# Reshaping a nanobody against a helix-turn-helix protein

Our target is a DNA-binding helix-turn-helix protein from Phascolarctobacterium, possibly just one domain of it.

Target sequence: MLLQIRKQRLLKGLTQEELSRRSKISKSIIIGLENGKITVTTTKTLVRIAEALECSISKFFYNQSLIY

Starting nanobody, numbered sequentially along the chain: QVQLVESGGGVVQPGRSLRLSCAASGSISNILVVGWYRQAPGKQRELVASIFTLLGEINYADSVKGRFTISRDNSKNTMYLQMNSLKPEDTAVYYCYALKARVTGDIIELRPDYWGQGTQVTVSS

A model of the two together, with the target as the first chain:
Amino acid sequence: MLLQIRKQRLLKGLTQEELSRRSKISKSIIIGLENGKITVTTTKTLVRIAEALECSISKFFYNQSLIY
Amino acid sequence: QVQLVESGGGVVQPGRSLRLSCAASGSISNILVVGWYRQAPGKQRELVASIFTLLGEINYADSVKGRFTISRDNSKNTMYLQMNSLKPEDTAVYYCYALKARVTGDIIELRPDYWGQGTQVTVSS
């Protein structure tokens, strides 16, 4: 399961670099969380990203599957 | 492995109620999210209601707020969705959902998520 950080970031119209700057989390960590390469993280990291996106961290955990 | 089994779907008239159940079995430790998704024909699967277990936070889709209530009974490993004042637009297959994540202090380790097979809810006059 992938954290829904990319969805929330795109809803706010931010680049990964802008999210990195606002959250003070490195761009490589943001990229790794978005593409699923990083599967172990911290609540501190997720809270910082959520605060920068002005959303609850719970928004990162909602899986949305497309079925056609 | 987690197995999720839904029940309680059916055909009802508008304005009536249904209660869905989702029984969980298997390796049910470390569940971070439980919830319900639905998919109407030709539409994307959407979140209906969820519980973020770490903080007890409950979230509802705007279209169901005030009509649907999610709850759980941890002694039975069962989650419920009470659906009141049903409308034709609530017609969909409803899926039970569970996300596992091991939380140890500040550390979060992501695990696979799990889906039930779905139960049909049809609201028509």
């Amino acid at each position: 399961m992938l954290l829904q950080i990319r969805k929330q970031r795109l809803l706010k119209g931010l680049t990964q670099e802008e999210l990195s700057r606002r959250s003070k989390i490195s761009k490589s960590i943001i990229i790794g969380l978005e593409n699923g390469k990083i599967t172990v993280t911290t609540t501190k990291t997720l809270v910082r990203i959520a605060e920068a996106l002005e959303c609850s961290i719970s928004k990162f955990f909602y899986n949305q599957s497309l079925i056609y | 492995q987690v197995q999720l089994v839904e029940s309680g779907g059916g055909v009802v008239q508008p304005g009536r109620s249904l209660r869905l159940s989702c029984a969980a079995s298997g390796s049910i430790s470390n569940i971070l999210v439980v919830g319900w998704y639905r998919q109407a024909p030709g539409k994307q699967r959407e979140l209906v209601a969820s519980i973020f277990t770490l903080l007890g936070e409950i979230n509802y889709a705007d279209s169901v707020k005030g009509r649907f209530t999610i709850s759980r009974d941890n002694s039975k490993n069962t989650m419920y969705l009470q659906m009141n004042s049903l409308k034709p637009e609530d017609t969909a297959v409803y899926y039970c959902y569970a996300l596992k994540a091991r939380v140890t202090g500040d550390i979060i380790e992501l695990r696979p998520d799990y889906w039930g097979q779905g139960t049909q809810v049809t609201v028509s006059s």

Every structure and binding change here comes from a computer model judging predicted interfaces, and none is measured.

## 1. Y97H and L99M

We begin in the binder's CDR3 with Y97H and L99M, and predicted binding is essentially unchanged. Methionine, greasy like leucine, keeps the contacts with the target's M1 and F61. Histidine gives up the tyrosine's contact with target N63, which suggests that this contact contributes little here. The starting design remains the running best.

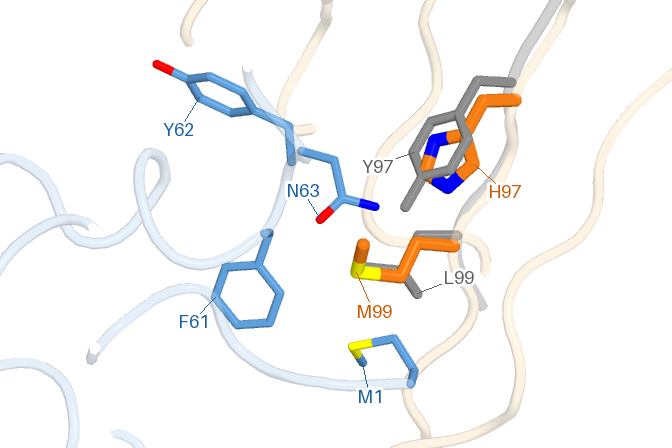
Y97H and L99M near target M1, F61, Y62 and N63, with old side chains in gray, new ones in orange and target residues in blue. In every panel, a dashed line is a polar contact in that particular model; the discussion ignores those that don't recur across predictions.

## 2. L32R

Next comes L32R in CDR1, and the modelled interaction gets weaker. Leucine rests against F61, an aromatic residue on a target helix, whereas arginine finds no lasting partner. A charged side chain is probably a poor match for that nonpolar ring. Binder I108 gains a contact with target T41, but it is not enough, and we keep L32.

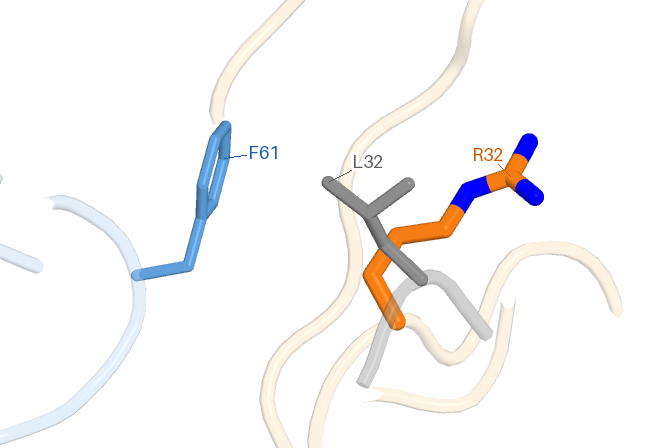
L32R beside target F61.

## 3. D106L

D106L, in CDR3, is strongly disfavored by the calculation. The aspartate pairs backbone to backbone with target T43, and also hydrogen-bonds to the T43 side chain and the backbones of T43 and K44. This is where a target helix begins, and exposed backbone amides in such places welcome a carboxylate. Leucine cannot play that part, which may be why the model can no longer place the binder reliably. D106 stays.

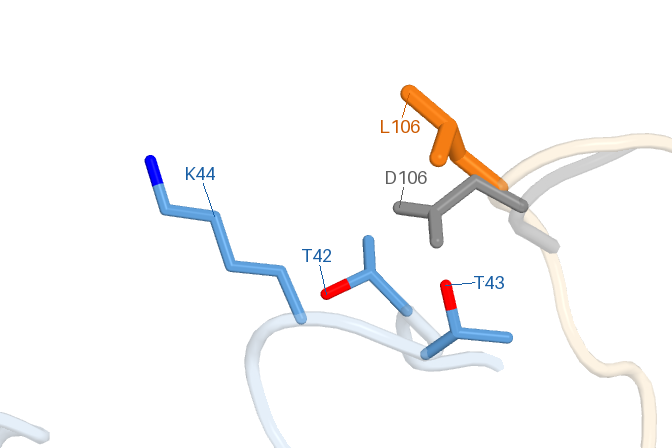
D106L with target T42, T43 and K44.

## 4. P112G

With P112G, also in CDR3, predicted binding is stronger. Neither residue makes a steady contact with the target, so the contacts don't explain the gain. One possibility is that trading rigid proline for flexible glycine lets the loop settle more comfortably. This mutant becomes the running best.

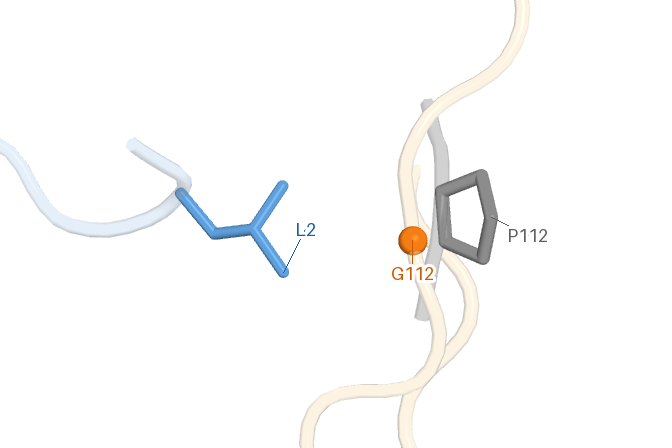
P112G near target L2.

## 5. L55Y, L99F and D113N

Now we combine L55Y in CDR2 with L99F and D113N in CDR3, for a predicted gain. Y55 reaches target I57, where leucine had no stable contact. F99 keeps target F61 and adds L3. N113 only brushes target M1 and N63, though the aspartate had no steady partner in the running best. Nearby, binder Y97 gains a hydrogen bond to the target's F61 backbone, and I108 picks up T42.

The larger aromatic side chains plausibly cover more nonpolar surface, but we cannot divide the credit. All three replacements go forward.

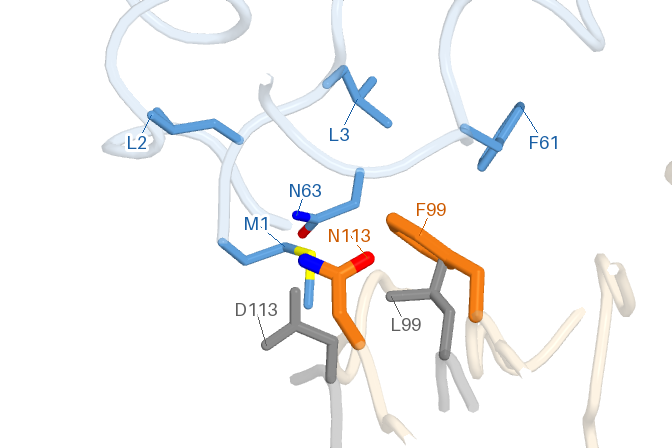
L99F and D113N among target M1, L2, L3, F61 and N63.

## 6. L54T and F99V

Pairing L54T in CDR2 with F99V in CDR3 makes the modelled interaction weaker. Threonine loses the leucine's faint contacts with target T43 and I57, and valine holds target F61 but no longer reaches L3. Binder Y55 leaves target I57 for a hydrogen bond to T43, while framework R45 meets target S65. Reduced nonpolar coverage is a likely cause, though either replacement could be responsible. We take neither.

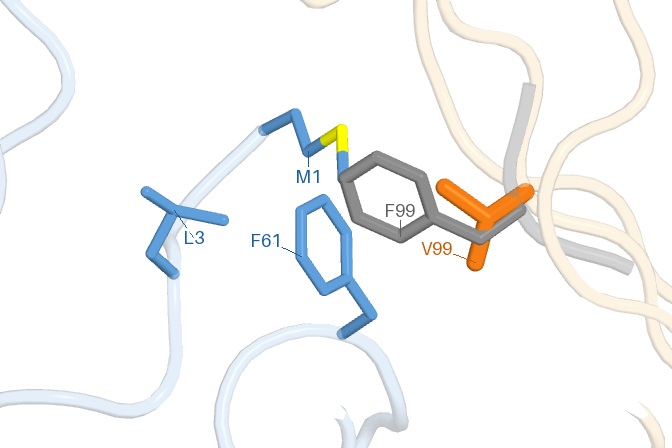
F99V with target M1, L3 and F61.

## 7. I108N

I108N, in CDR3, brings a large predicted loss. Isoleucine lies along target T41, T42 and T43, and its backbone hydrogen-bonds to the strand at T41. Asparagine keeps none of this, and the whole binder shifts. Its L32 leaves target F61, its Y55 leaves I57, and its Y37 and Y97 move against M1.

Why should a side chain affect a backbone bond? Isoleucine favors an extended backbone and offers a nonpolar face to the threonines, so it may hold the pairing in place. We keep I108.

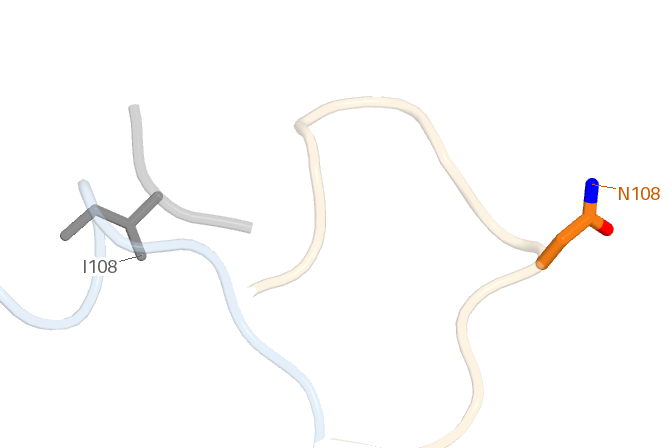
I108N, with the old binder laid onto the new pose and no target residue close enough to be drawn.

## 8. N113Y

For N113Y, the calculation shows no real preference. At this CDR3 position, asparagine grazes target M1 and N63, while tyrosine settles against L2 and N63. Fuller contact with these loop residues evidently need not improve predicted binding. N113 stays in the running best.

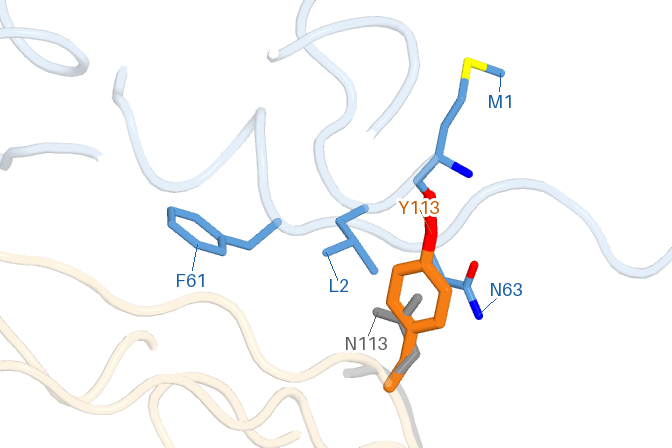
N113Y near target M1, L2, F61 and N63.

## 9. V33L

Back in CDR1, V33L is favored by the calculation. Valine contacts only target F61, whereas leucine, one carbon larger, also reaches S58 and Y62. It seems to fill spare room beside the two aromatic rings while remaining fairly compact. This is our new running best.

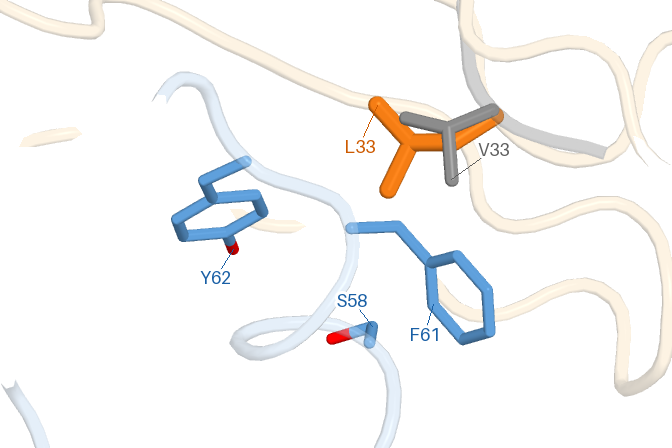
V33L against target S58, F61 and Y62.

## 10. L110S

With L110S in CDR3, predicted binding is much weaker. Leucine nestles against target L3 and T39 and shares a backbone hydrogen bond with T39. Serine keeps that bond, but its packing shifts to target M1. Binder I108 also loses its packing with target T41 and T42, and binder S50 its hydrogen bond to Y62. The backbone bond appears insufficient without a hydrophobic side chain to anchor the loop, so L110 stays.

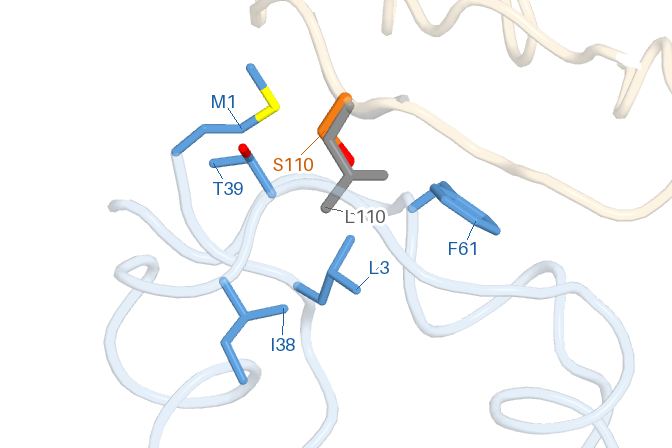
L110S with target M1, L3, I38, T39 and F61.

## 11. S50L and R111Q

Here S50L in CDR2 comes with R111Q in CDR3, and the modelled interaction gets stronger. Serine hydrogen-bonds to target Y62, while leucine lies against it. Glutamine drops the arginine's marginal contact with target M1, and binder Y97 and W115 stop packing against target N63.

A tyrosine offers a broad ring as well as a hydroxyl, and covering it may be worth more than the hydrogen bond. Removing the charge at binder position 111 could also help. Both replacements join the running best.

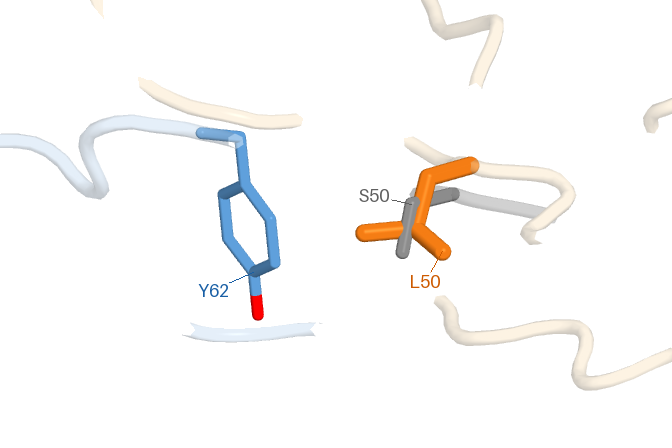
S50L beside target Y62.

## 12. L32Y and L33W

Together, L32Y and L33W in CDR1 produce a large predicted loss. Like the leucines, Y32 contacts target F61, and W33 contacts F61 and Y62. But look at binder F52 in CDR2: it loses target I57, S58 and F61. The added bulk may crowd it off the helix, although we cannot say which ring is to blame. Both leucines stay.

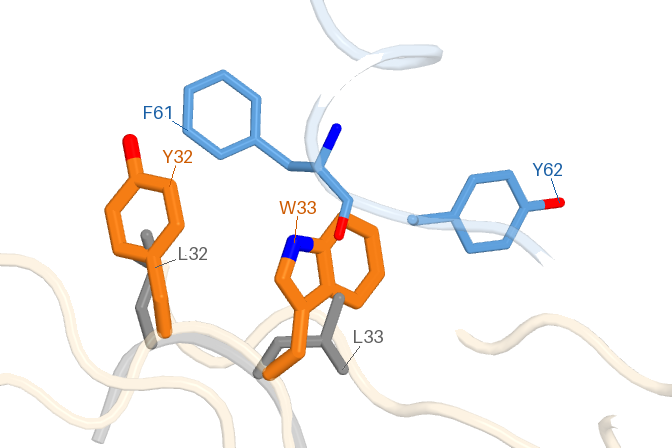
L32Y and L33W near target F61 and Y62, with the old binder laid onto the new pose.

## 13. L110R

L110R, in CDR3, is heavily disfavored by the calculation. In the running best, leucine sits against target L2, L3 and T39 and pairs with the T39 backbone. Arginine exchanges all that for hydrogen bonds to the backbones of target M1 and I38. Binder N59 gains contacts with target Y62, but binder Y97 and I108 lose some of theirs. As with serine, the likely problem is a polar group in a greasy site, and we keep the leucine.

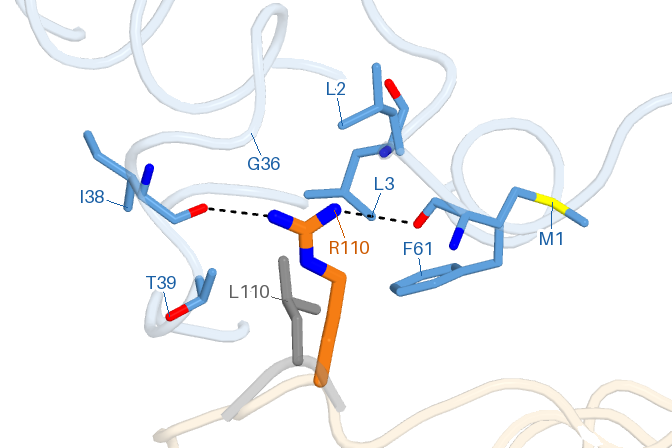
L110R among target M1, L2, L3, I38, T39 and F61.

## 14. F52L, F99T and D106A

Combining F52L in CDR2 with F99T and D106A in CDR3 leaves predicted binding far weaker. F52 spans target I57, S58 and F61, but leucine just skims S58. T99 contacts target M1 in place of L2 and F61. A106 retains only the backbone pairing with target T43. Binder Y55, E57 and Y97 lose contacts too.

The alanine result fits a need for aspartate at 106, but with both phenylalanines also gone, we cannot single out a cause. The running best stands.

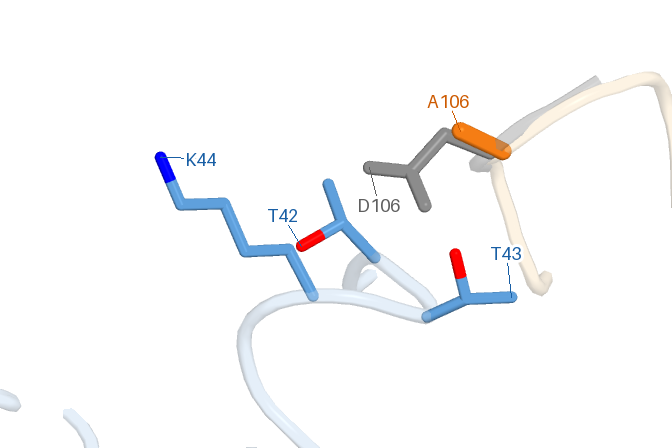
D106A with target T42, T43 and K44.

## 15. L32M

L32M in CDR1 leaves the modelled interaction about where it was. Methionine rests on target F61 just as leucine does, and binder Y97 loses its contact with target Y62 at no evident net cost. Set beside the arginine mutant, this suggests that position 32 accepts a nonpolar side chain of moderate size. We continue with leucine.

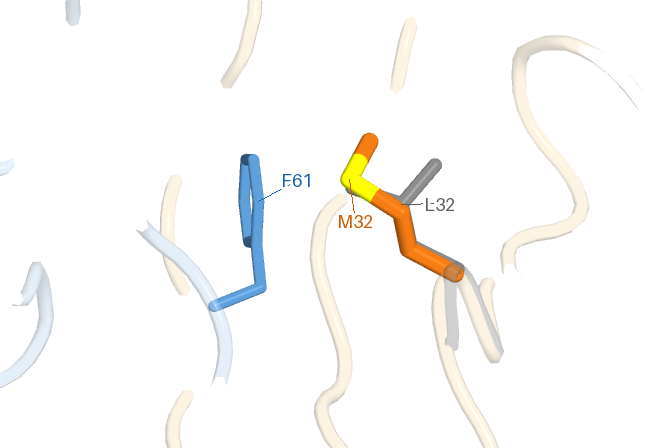
L32M beside target F61.

## 16. L33F and Y97E

With L33F in CDR1 and Y97E in CDR3, the modelled interaction gets much weaker. F33 keeps the leucine's partners, target F61 and Y62. E97 loses both the tyrosine's hydrogen bond to the F61 backbone and its contact with Y62.

It is tempting to blame the glutamate's charge. Yet histidine at 97 was tolerated in an earlier design, and the other mutant with an aromatic at 33 also did badly, so crowding is plausible too. Neither replacement is kept.

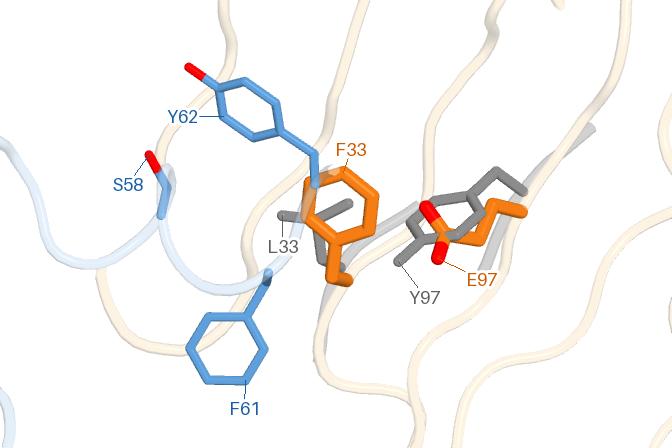
L33F and Y97E with target S58, F61 and Y62.

## 17. E57F, F99V and I108H

E57F in CDR2, together with F99V and I108H in CDR3, gives a steep predicted loss. F57 has no steady partner, where glutamate hydrogen-bonds to target S56 and S58. V99 trades target L2 and F61 for M1. H108 keeps the backbone bond to target T41, hydrogen-bonds to T43 and reaches L46, but gives up packing with T41 and T42. Binder F52 and Y55 both leave target I57. Any of these changes could contribute, and we carry none forward.

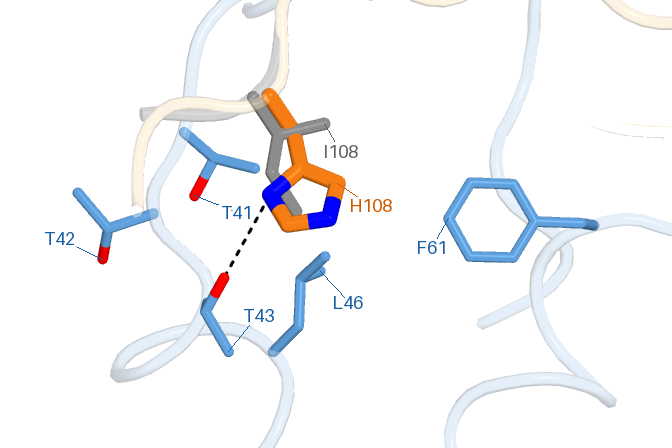
I108H among target T41, T42, T43, L46 and F61.

## 18. F99Y, I107V and L110S

The CDR3 combination F99Y, I107V and L110S is strongly disfavored by the calculation. Y99 keeps target F61 but loses L2. V107, like isoleucine, only grazes target V40, T41 and T42. S110 contacts target M1, giving up L2, L3 and T39, including the backbone bond. L110S already caused a large predicted loss alone, so it is the leading suspect, and we learn little about its companions. The running best is unchanged.

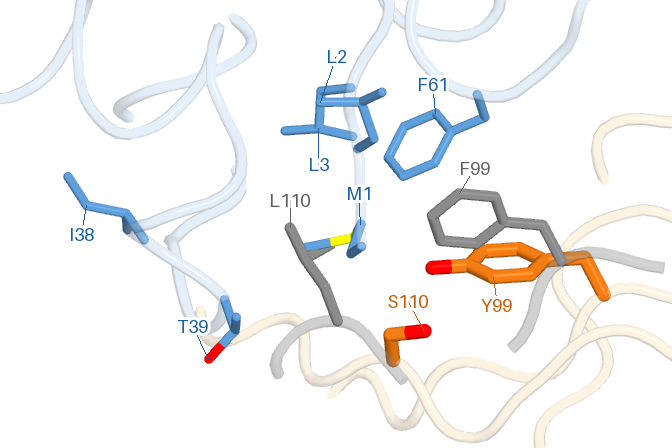
F99Y and L110S with target M1, L2, L3, I38, T39 and F61.

## 19. E57L

With E57L alone in CDR2, predicted binding falls sharply. Glutamate hydrogen-bonds to target S56 and S58, at the start of a helix, whereas leucine makes only glancing contact with S58. Binder F52 and Y55 again leave target I57, as they did in the mutant containing E57F. The glutamate's bonds therefore seem to hold CDR2 where its aromatic rings can reach the helix. We keep E57.

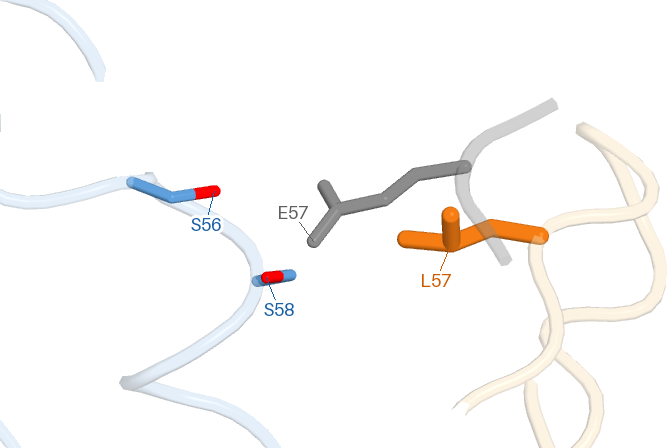
E57L beside target S56 and S58.

## What this target wants from a binder

The overall best is mutant 11, carrying V33L, S50L, L55Y, L99F, R111Q, P112G and D113N. Its predicted binding is far stronger than the starting design's, and the model is confident in its interface.

Final sequence: QVQLVESGGGVVQPGRSLRLSCAASGSISNILLVGWYRQAPGKQRELVALIFTLYGEINYADSVKGRFTISRDNSKNTMYLQMNSLKPEDTAVYYCYAFKARVTGDIIELQGNYWGQGTQVTVSS

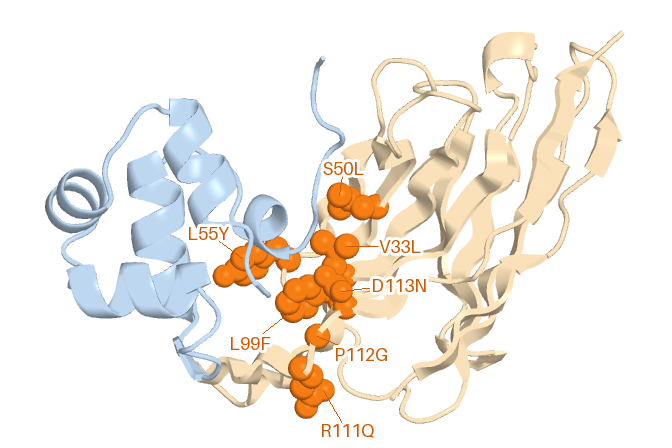
The final complex, with the target in pale blue, the binder in pale orange and side chains that differ from the start as orange spheres.

First, the predictions favor a CDR3 that pairs with the target's backbone at T39, T41 and T43, supported by hydrophobic side chains at binder I108 and L110. Glycine is preferred to proline at nearby position 112.

Second, they favor an acidic side chain at each of two helix starts: binder D106 at target T43 and K44, and binder E57 at target S56 and S58.

Third, they favor well-fitted nonpolar cover over target I57, F61 and Y62. Leucine or methionine serves at binder position 32, and leucine improves on valine at 33. L50, F52, Y55, Y97 and F99 complete this surface, although they were only varied in combinations.

What should we avoid? The predictions disfavor swapping either acidic anchor for a hydrophobic residue, or placing polar or charged residues at binder positions 32, 108 and 110. More tentatively, they also disfavor bulky aromatics at 33 and small side chains at 99.